# A nanobody against a bacterial nucleotidyltransferase

Target nucleotidyltransferase sequence: MAYKSRSSPARQRAKPNSPAADELRRRIATDAARIMAEEGVRDFQSAKRKAAARLGLPETRHLPGNNEVDSALQEHLRLFHGGSLIQSVRRLRELAAEAMRFLARFEPRLVGPVLSGTVTPASAIELHLTADTAEEIGFWLQEHSIPYELTDRRLRFGGDRQATFPAYRFTADDVPVELCIFDRLEAREAPLSPVDGKPMKRANLREVENLMSEAAGP

Starting nanobody (VHH) sequence: QVQLVESGGGVVQPGRSLRLSCAASGFIKDISIMGWYRQAPGKQRELVARIIIFNNKINYADSVKGRFTISRDNSKNTMYLQMNSLKPEDTAVYYCAAVRVLPNGDRYQHWGQGTQVTVSS

Predicted complex (target, then binder):
């Protein structure tokens, strides 16, 4: 593969048409997907950087989009976890629904891989909660003697806006749970999906229960 | 509507053991917390032990730690309280409780009928 890199001027909005650049992006996407599925890396950017570094190209301009990594991840899970994937998604959605019932006072909404069905062994149950103040979640968890780590989650919105939100992390039956806290005004606008840049899909408890009923059949 | 039925109470000597059972029926999927309470004559009802359903986190009253064990059998929708090393101060009516957290933040508690435990020499 001779080249030299022939980056398109439109790299920021479109991938180059170079066969060598396309191949490198696909390789990085495949390796990033494997890293996410098998090594417990949940963050797309971290997985992509790790994949590129392992290929000796840590500063490459040919990183795949998150949607390309997600597509590669779905294929990887089908090939290497296909027989257990449906049951893993069902189990995690059941656990999420139980957590959402416990957190009902905070109008919980399920997001992320458990909602979309692209779960790995490292996947967390991700909930968006609504409260007047984030400390209400902390008081609720403390009242029930649930230990947690307090952290932050940076989220993207339309118009290239970013904002940081308080987040609580703990486990349920060895499954990571992450709660991201919004006030009532903030909850009106869905953050952008890291996968495709569209508003995140967010499911309330009824919608999660409907998903579980469809999978179980009549 | 949730129905809770306790069983296993009785009269025993100090140092002995009893196992209480609580069978749950009805619309139980919305229950987030289950537990045991007790009420001695002339006293207020107090928490003995509870379990949070989604993560199995258990809490005990200090007075029963190390002696009592709460557990659940999900296949039978039954909760148990194993009570070892019973003392006269454990004498009370024991109630099974199930708690639903409402979207407005209130807690709706369902109670069983109670079962008498008497520890006397």
């Amino acid at each position: 593969m001779a080249y030299k890199s022939r980056s398109s001027p439109a790299r920021q909005r479109a991938k180059p048409n170079s066969p060598a650049a396309d191949e490198l992006r696909r390789r990085i996407a495949t390796d990033a997907a494997r890293i996410m599925a098998e090594e417990g890396v949940r963050d797309f950017q971290s997985a992509k950087r790790k994949a590129a570094a392992r290929l000796g190209l840590p500063e490459t301009r040919h990183l795949p989009g998150n949607n390309e990594v997600d597509s590669a991840l779905q294929e990887h899970l089908r090939l290497f976890h296909g027989g257990s994937l449906i049951q893993s998604v069902r189990r995690l959605r059941e656990l999420a629904a139980e957590a959402m019932r416990f957190l009902a006072r905070f109008e919980p909404r399920l997001v992320g891989p458990v909602l979309s069905g692209t779960v790995t062994p490292a996947s967390a149950i991700e909930l968006h909660l609504t409260a007047d103040t984030a400390e209400e979640i902390g008081f609720w968890l403390q009242e029930h003697s649930i230990p947690y780590e307090l952290t932050d989650r940076r989220l993207r919105f339309g118009g290239d806006r970013q904002a940081t939100f308080p987040a609580y992390r703990f486990t349920a039956d060895d499954v990571p749970v992450e709660l991201c806290i919004f006030d009532r005004l903030e909850a009106r606008e869905a953050p952008l999906s890291p996968v495709d840049g569209k508003p995140m899909k967010r499911a309330n408890l009824r919608e999660v229960e409907n998903l579980m009923s469809e999978a179980a059949g009549p | 509507q949730v129905q809770l039925v306790e069983s296993g109470g009785g009269v025993v000597q100090p140092g002995r053991s009893l196992r209480l059972s609580c069978a749950a029926s009805g619309f139980i999927k919305d229950i987030s917390i289950m537990g045991w309470y007790r009420q001695a004559p002339g006293k207020q009802r107090e928490l003995v032990a509870r379990i949070i359903i989604f993560n199995n986190k258990i809490n005990y009253a200090d007075s029963v730690k190390g002696r009592f064990t709460i557990s659940r059998d999900n296949s039978k929708n039954t909760m148990y309280l194993q009570m070892n090393s019973l003392k006269p101060e454990d004498t009370a009516v024991y109630y099974c409780a199930a708690v639903r957290v409402l979207p407005n933040g209130d807690r709706y508690q369902h109670w069983g009928q109670g079962t008498q435990v008497t520890v006397s020499s």

The site combines a mostly helical stretch of the target, E98 to R105, with W140 to I146, the strand residues F170 to A172, and E209. It offers aromatic and aliphatic side chains alongside charges of both signs. Numbering is sequential along each chain and follows no antibody scheme.

All structures and binding outcomes here are predictions from modeled complexes, not measurements. Each mutant is made from and compared with the working design, the best so far.

## 1. K29D

K29D appears to impair predicted binding severely. In CDR1, K29 forms a salt bridge with target E209 and a backbone hydrogen bond to target R101, despite their like charges. The mutant has no reliable pose. Aspartate would replace attraction to E209 with repulsion, so losing the bridge is a plausible cause.

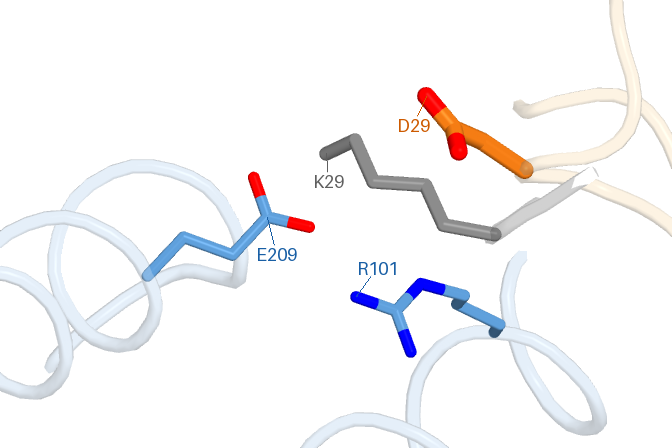
K29D beside target R101 and E209, with the old side chain gray, the new one orange and target residues blue. Dashes in these pictures mark polar contacts in a single prediction; the text follows the consensus of the predictions, so the two can differ.

## 2. I52V

Quick pass on I52V: it seems to hurt modeled binding badly. I52 in CDR2 rests against target F102, H144 and I146. Valine is only a methyl group smaller, yet the binder can no longer be placed with confidence, suggesting that this largely hydrophobic patch needs a close fit.

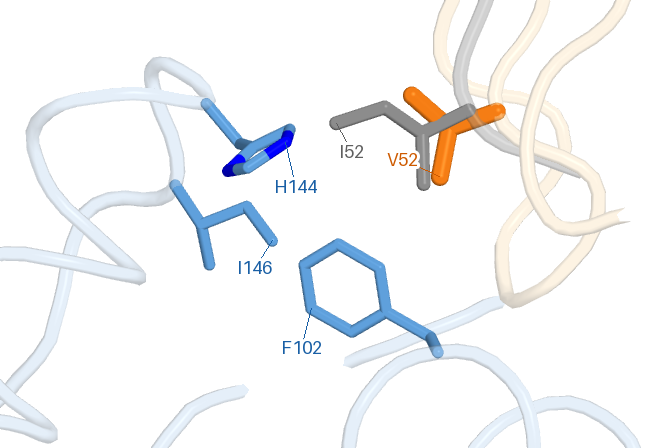
I52V with target F102, H144 and I146.

## 3. R107H

Given R107H, the model expects greatly diminished binding. R107 in CDR3 lies against target W140, forms a salt bridge with E143 and hydrogen-bonds to H144. Histidine is shorter and mostly uncharged, but the mutant's placement is too uncertain to show what causes the drop.

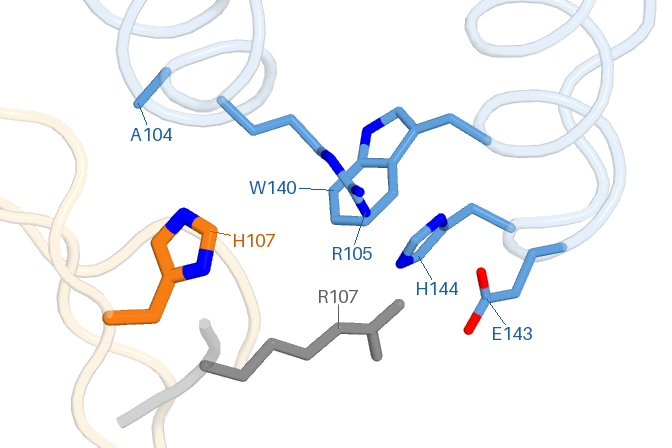
R107H laid onto the working design's pose, near target W140, E143 and H144.

## 4. R107T

Following R107T, the binder is predicted to hold the target about as tightly as the working design. Threonine keeps none of arginine's contacts with target W140, E143 and H144. Those contacts therefore look dispensable, and their loss alone cannot explain the histidine result. R107 stays.

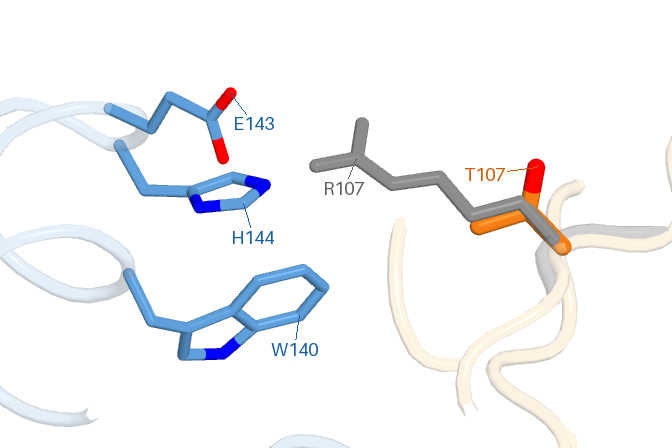
R107T with target W140, E143 and H144.

## 5. I52S

I52S appears to weaken computed binding sharply. A small polar serine replaces the side chain that meets target F102, H144 and I146, and no dependable complex emerges. As with valine, the likely problem is lost hydrophobic bulk.

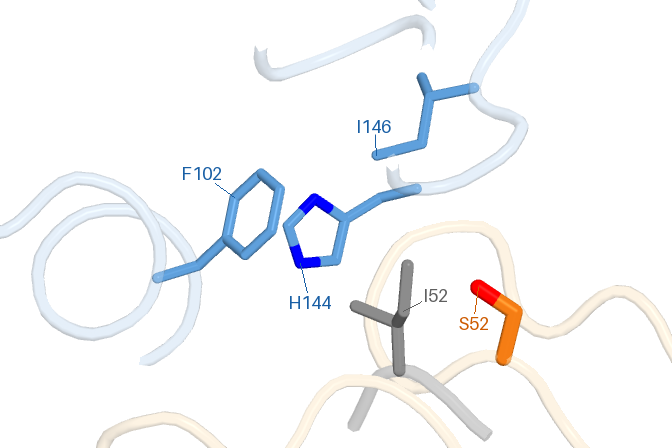
I52S with target F102, H144 and I146.

## 6. N55W

A first look at N55W: it seems to hurt predicted binding considerably. N55 in CDR2 sits against target A172, whereas the mutant has no well-defined pose. The large indole may not fit beside this strand.

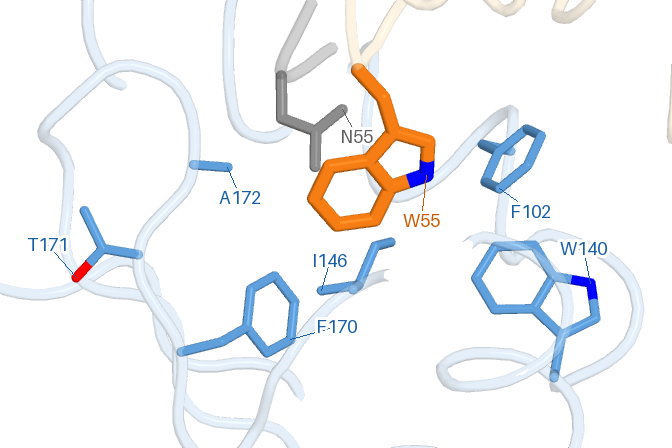
N55W near target F170, T171 and A172.

## 7. L102G

Given L102G, expected binding is essentially unaltered. Binder L102 in CDR3 only grazes target A104 and R105, and glycine does the same. The leucine side chain seems to add little, and the mutation is not kept.

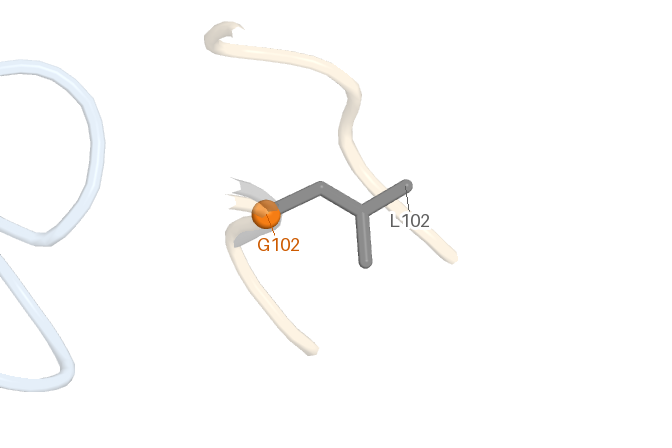
L102G, with no target residue close enough to draw.

## 8. S32Y+R50Y+V101W

Following S32Y+R50Y+V101W, the nanobody is predicted to bind far less tightly. S32 in CDR1 touches target F102 and hydrogen-bonds to the backbone of R101 and F102. R50 in CDR2 bonds to the backbone of target E143 and leans on H144, while V101 in CDR3 meets target W140. The new aromatics may crowd the interface, but the pose is uncertain and no single mutation can be blamed.

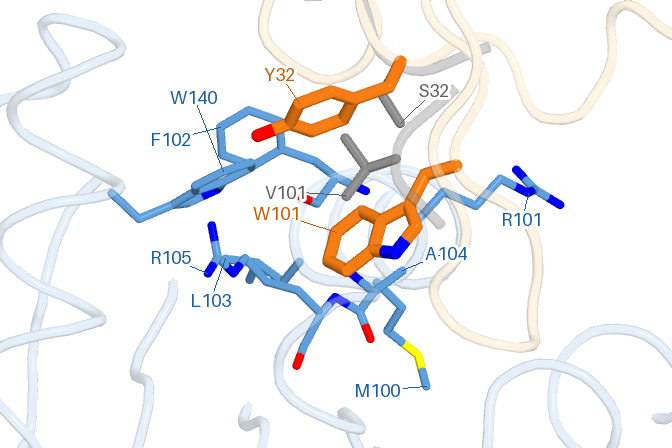
V101W and S32Y laid onto the working design's pose, near target R101, F102 and W140.

## 9. V101Y

V101Y appears to have no real effect on predicted binding. Tyrosine rests on target W140 as valine does. The position evidently has room for a ring but gains nothing from this one, so V101 stays.

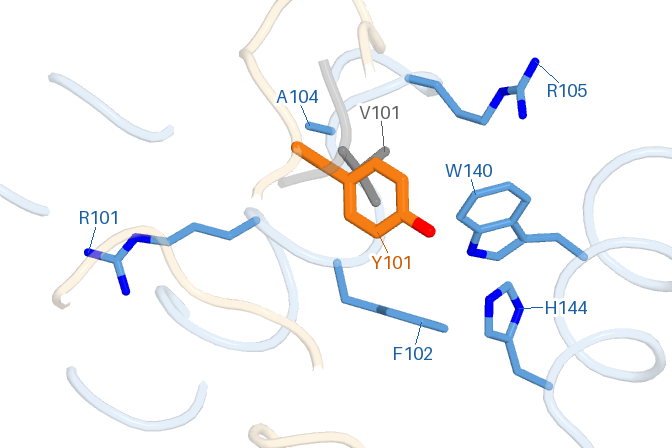
V101Y near target R101, F102 and W140.

## 10. K29D+D30P+R50N

Quick pass on K29D+D30P+R50N: it seems to hurt modeled binding severely, leaving no trustworthy pose. D30P removes a CDR1 negative charge near target E209 but also constrains the loop. R50N shortens the side chain that reaches target E143 and H144. K29D is very damaging alone and could account for the result, so the effects of the other two remain unknown.

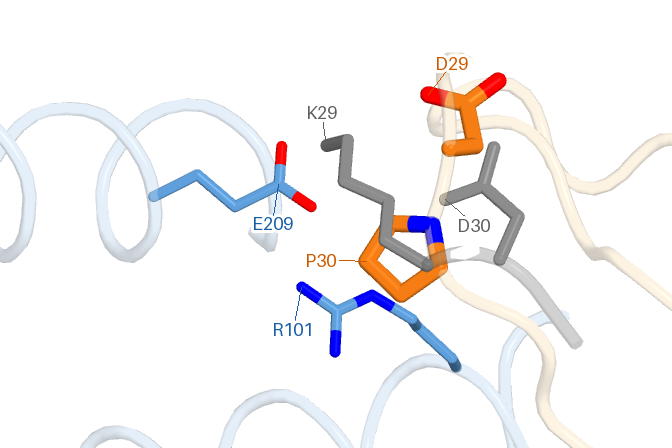
D30P and K29D with target R101 and E209.

## 11. K29W

Given K29W, the model expects much weaker binding and cannot settle on a pose. Tryptophan removes the like-charge pairing with target R101 but cannot form a salt bridge with E209. Acidic and aromatic replacements both fare poorly, which suggests that the bridge matters.

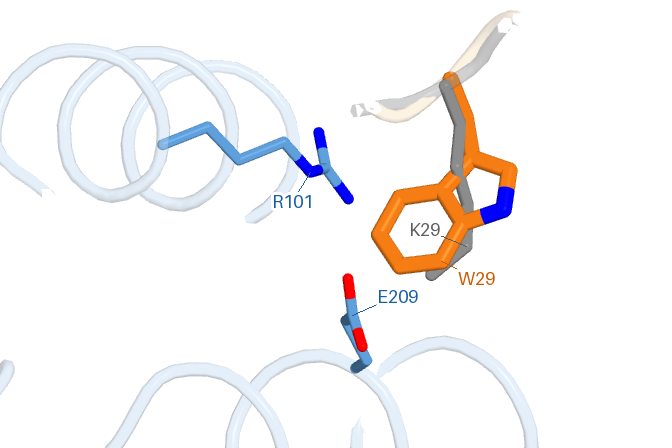
K29W laid onto the working design's pose, with target R101 and E209.

## 12. P103D

Following P103D, binding is expected to be about as tight as before. P103 in CDR3 just brushes target A104 and R105. Aspartate instead lies against target R206 and forms a salt bridge with it, but also approaches the negative E209. Attraction and repulsion may cancel, and the mutation is not carried forward.

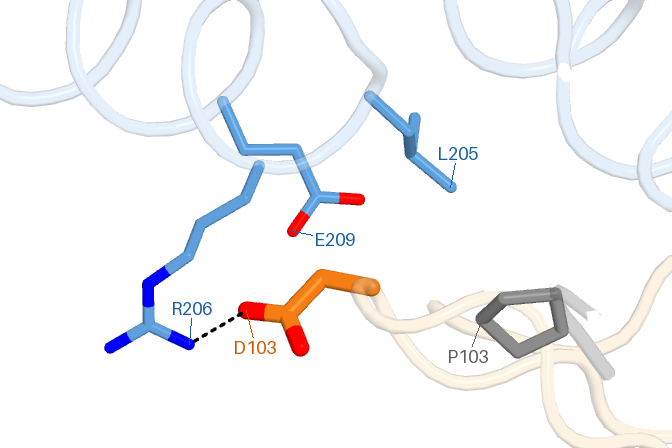
P103D with target L205, R206 and E209, the old binder laid onto the new pose.

## 13. R107Y

R107Y appears to improve predicted binding. Tyrosine retains the packing against target W140 and the hydrogen bond to H144 while giving up the salt bridge with E143. Elsewhere, binder I53 gains contact with target E98, and binder R50 loses its packing against H144.

A ring tipped with a hydroxyl may suit the surface of W140 while reaching polar partners, in a way the shorter histidine and threonine cannot. This mutant becomes the working design.

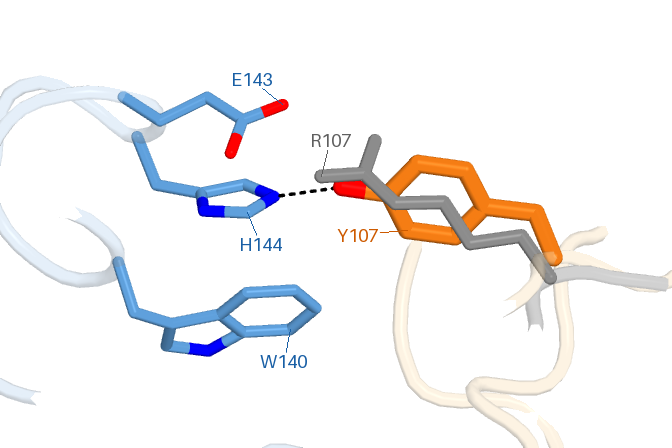
R107Y with target W140, E143 and H144.

## 14. K57L

A first look at K57L: it seems to help modeled binding. In the working design, K57 in CDR2 touches target S145 and hydrogen-bonds to its backbone. Leucine loses the bond but contacts both S145 and I146, plausibly extending the hydrophobic patch already covered by binder I52 and F54. K57L is carried forward.

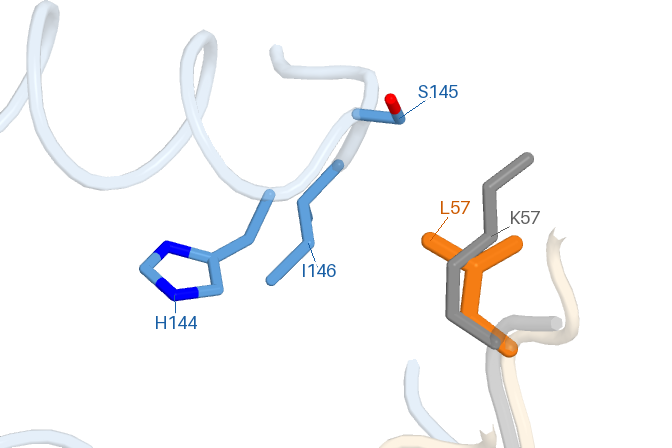
K57L with target H144, S145 and I146.

## 15. S32V+N56G+I58T

Given S32V+N56G+I58T, the model expects improved binding. V32 trades serine's hydrogen bonds to the target backbone for packing against both R101 and F102. In CDR2, G56 drops asparagine's hydrogen bond to target D173, and position 58 has no lasting contact before or after.

Elsewhere, framework K76 gains a salt bridge with target E98, binder R50 regains its bond to the E143 backbone, and binder V101 shifts from target W140 to R101. Better nonpolar packing or a more flexible CDR2 could contribute, but none of the mutations is tested alone. All three enter the working design.

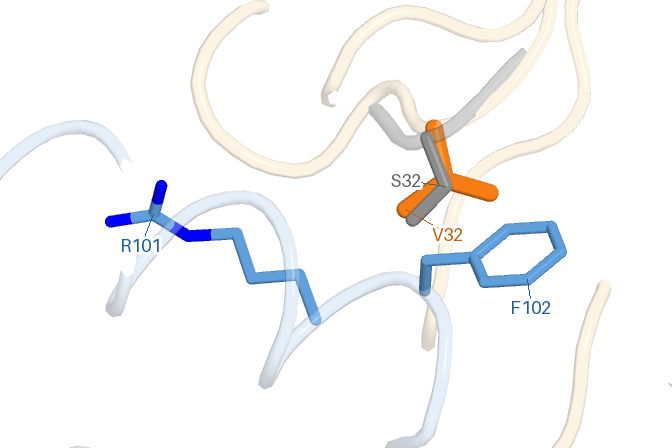
S32V with target R101 and F102.

## 16. R50T

Following R50T, the binder is predicted to bind about as tightly as the working design. R50 here bonds to the backbone of target E143 and again leans on H144, whereas threonine makes no stable contact. Binder K29 also loses its backbone hydrogen bond to target R101. These interactions seem to contribute little overall, and R50 stays.

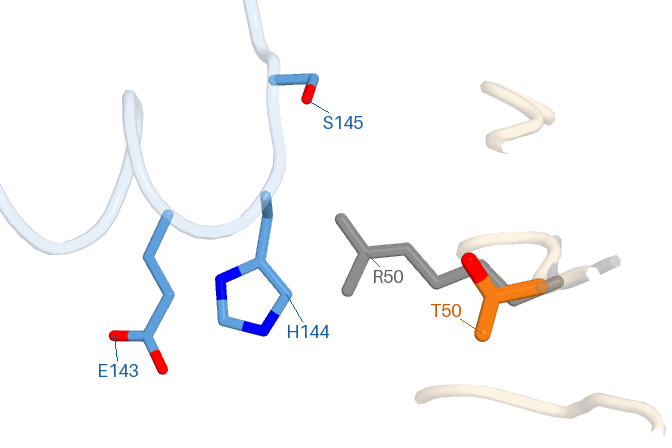
R50T with target E143, H144 and S145.

## The final design

The best design is mutant 15, carrying S32V+N56G+K57L+I58T+R107Y. Its predicted binding is far better than that of the start, and its interface is modeled with confidence.

Final sequence: QVQLVESGGGVVQPGRSLRLSCAASGFIKDIVIMGWYRQAPGKQRELVARIIIFNGLTNYADSVKGRFTISRDNSKNTMYLQMNSLKPEDTAVYYCAAVRVLPNGDYYQHWGQGTQVTVSS

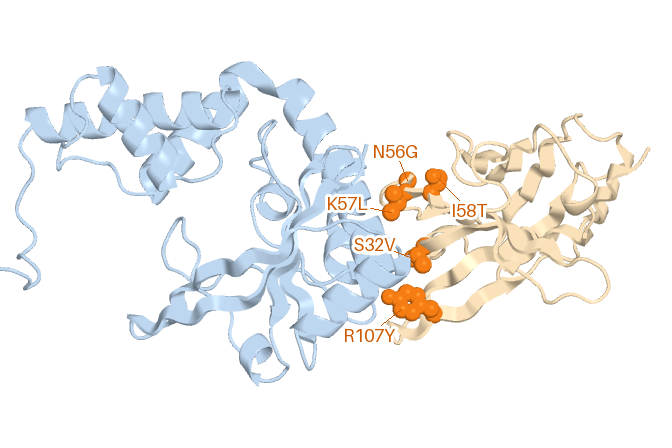
The final complex, with the target pale blue, the binder pale orange and side chains that differ from the start as orange spheres.

## What this target wants

The predictions favor hydrophobic coverage of target F102 and I146. Binder I52 contacts both, as does F54, which also reaches E98, A99, F170 and A172 but is never varied. Leucine is preferred to lysine at binder position 57, beside I146. Binder V32 and I33 add packing against F102, although V32 is supported only together with G56 and T58.

Around this core, the predictions favor lysine at binder position 29, paired with target E209, and tyrosine at 107. In the final complex, Y107 lies against target R105 and W140 and hydrogen-bonds to the backbone of F102, A104 and R105. Binder positions 50, 101, 102 and 103 tolerate the single mutations tried, without gain.

The changes to avoid in the binder are shrinking I52, replacing K29 with aspartate or tryptophan, placing tryptophan at 55 or histidine at 107, and introducing large aromatics at 32, 50 and 101 together.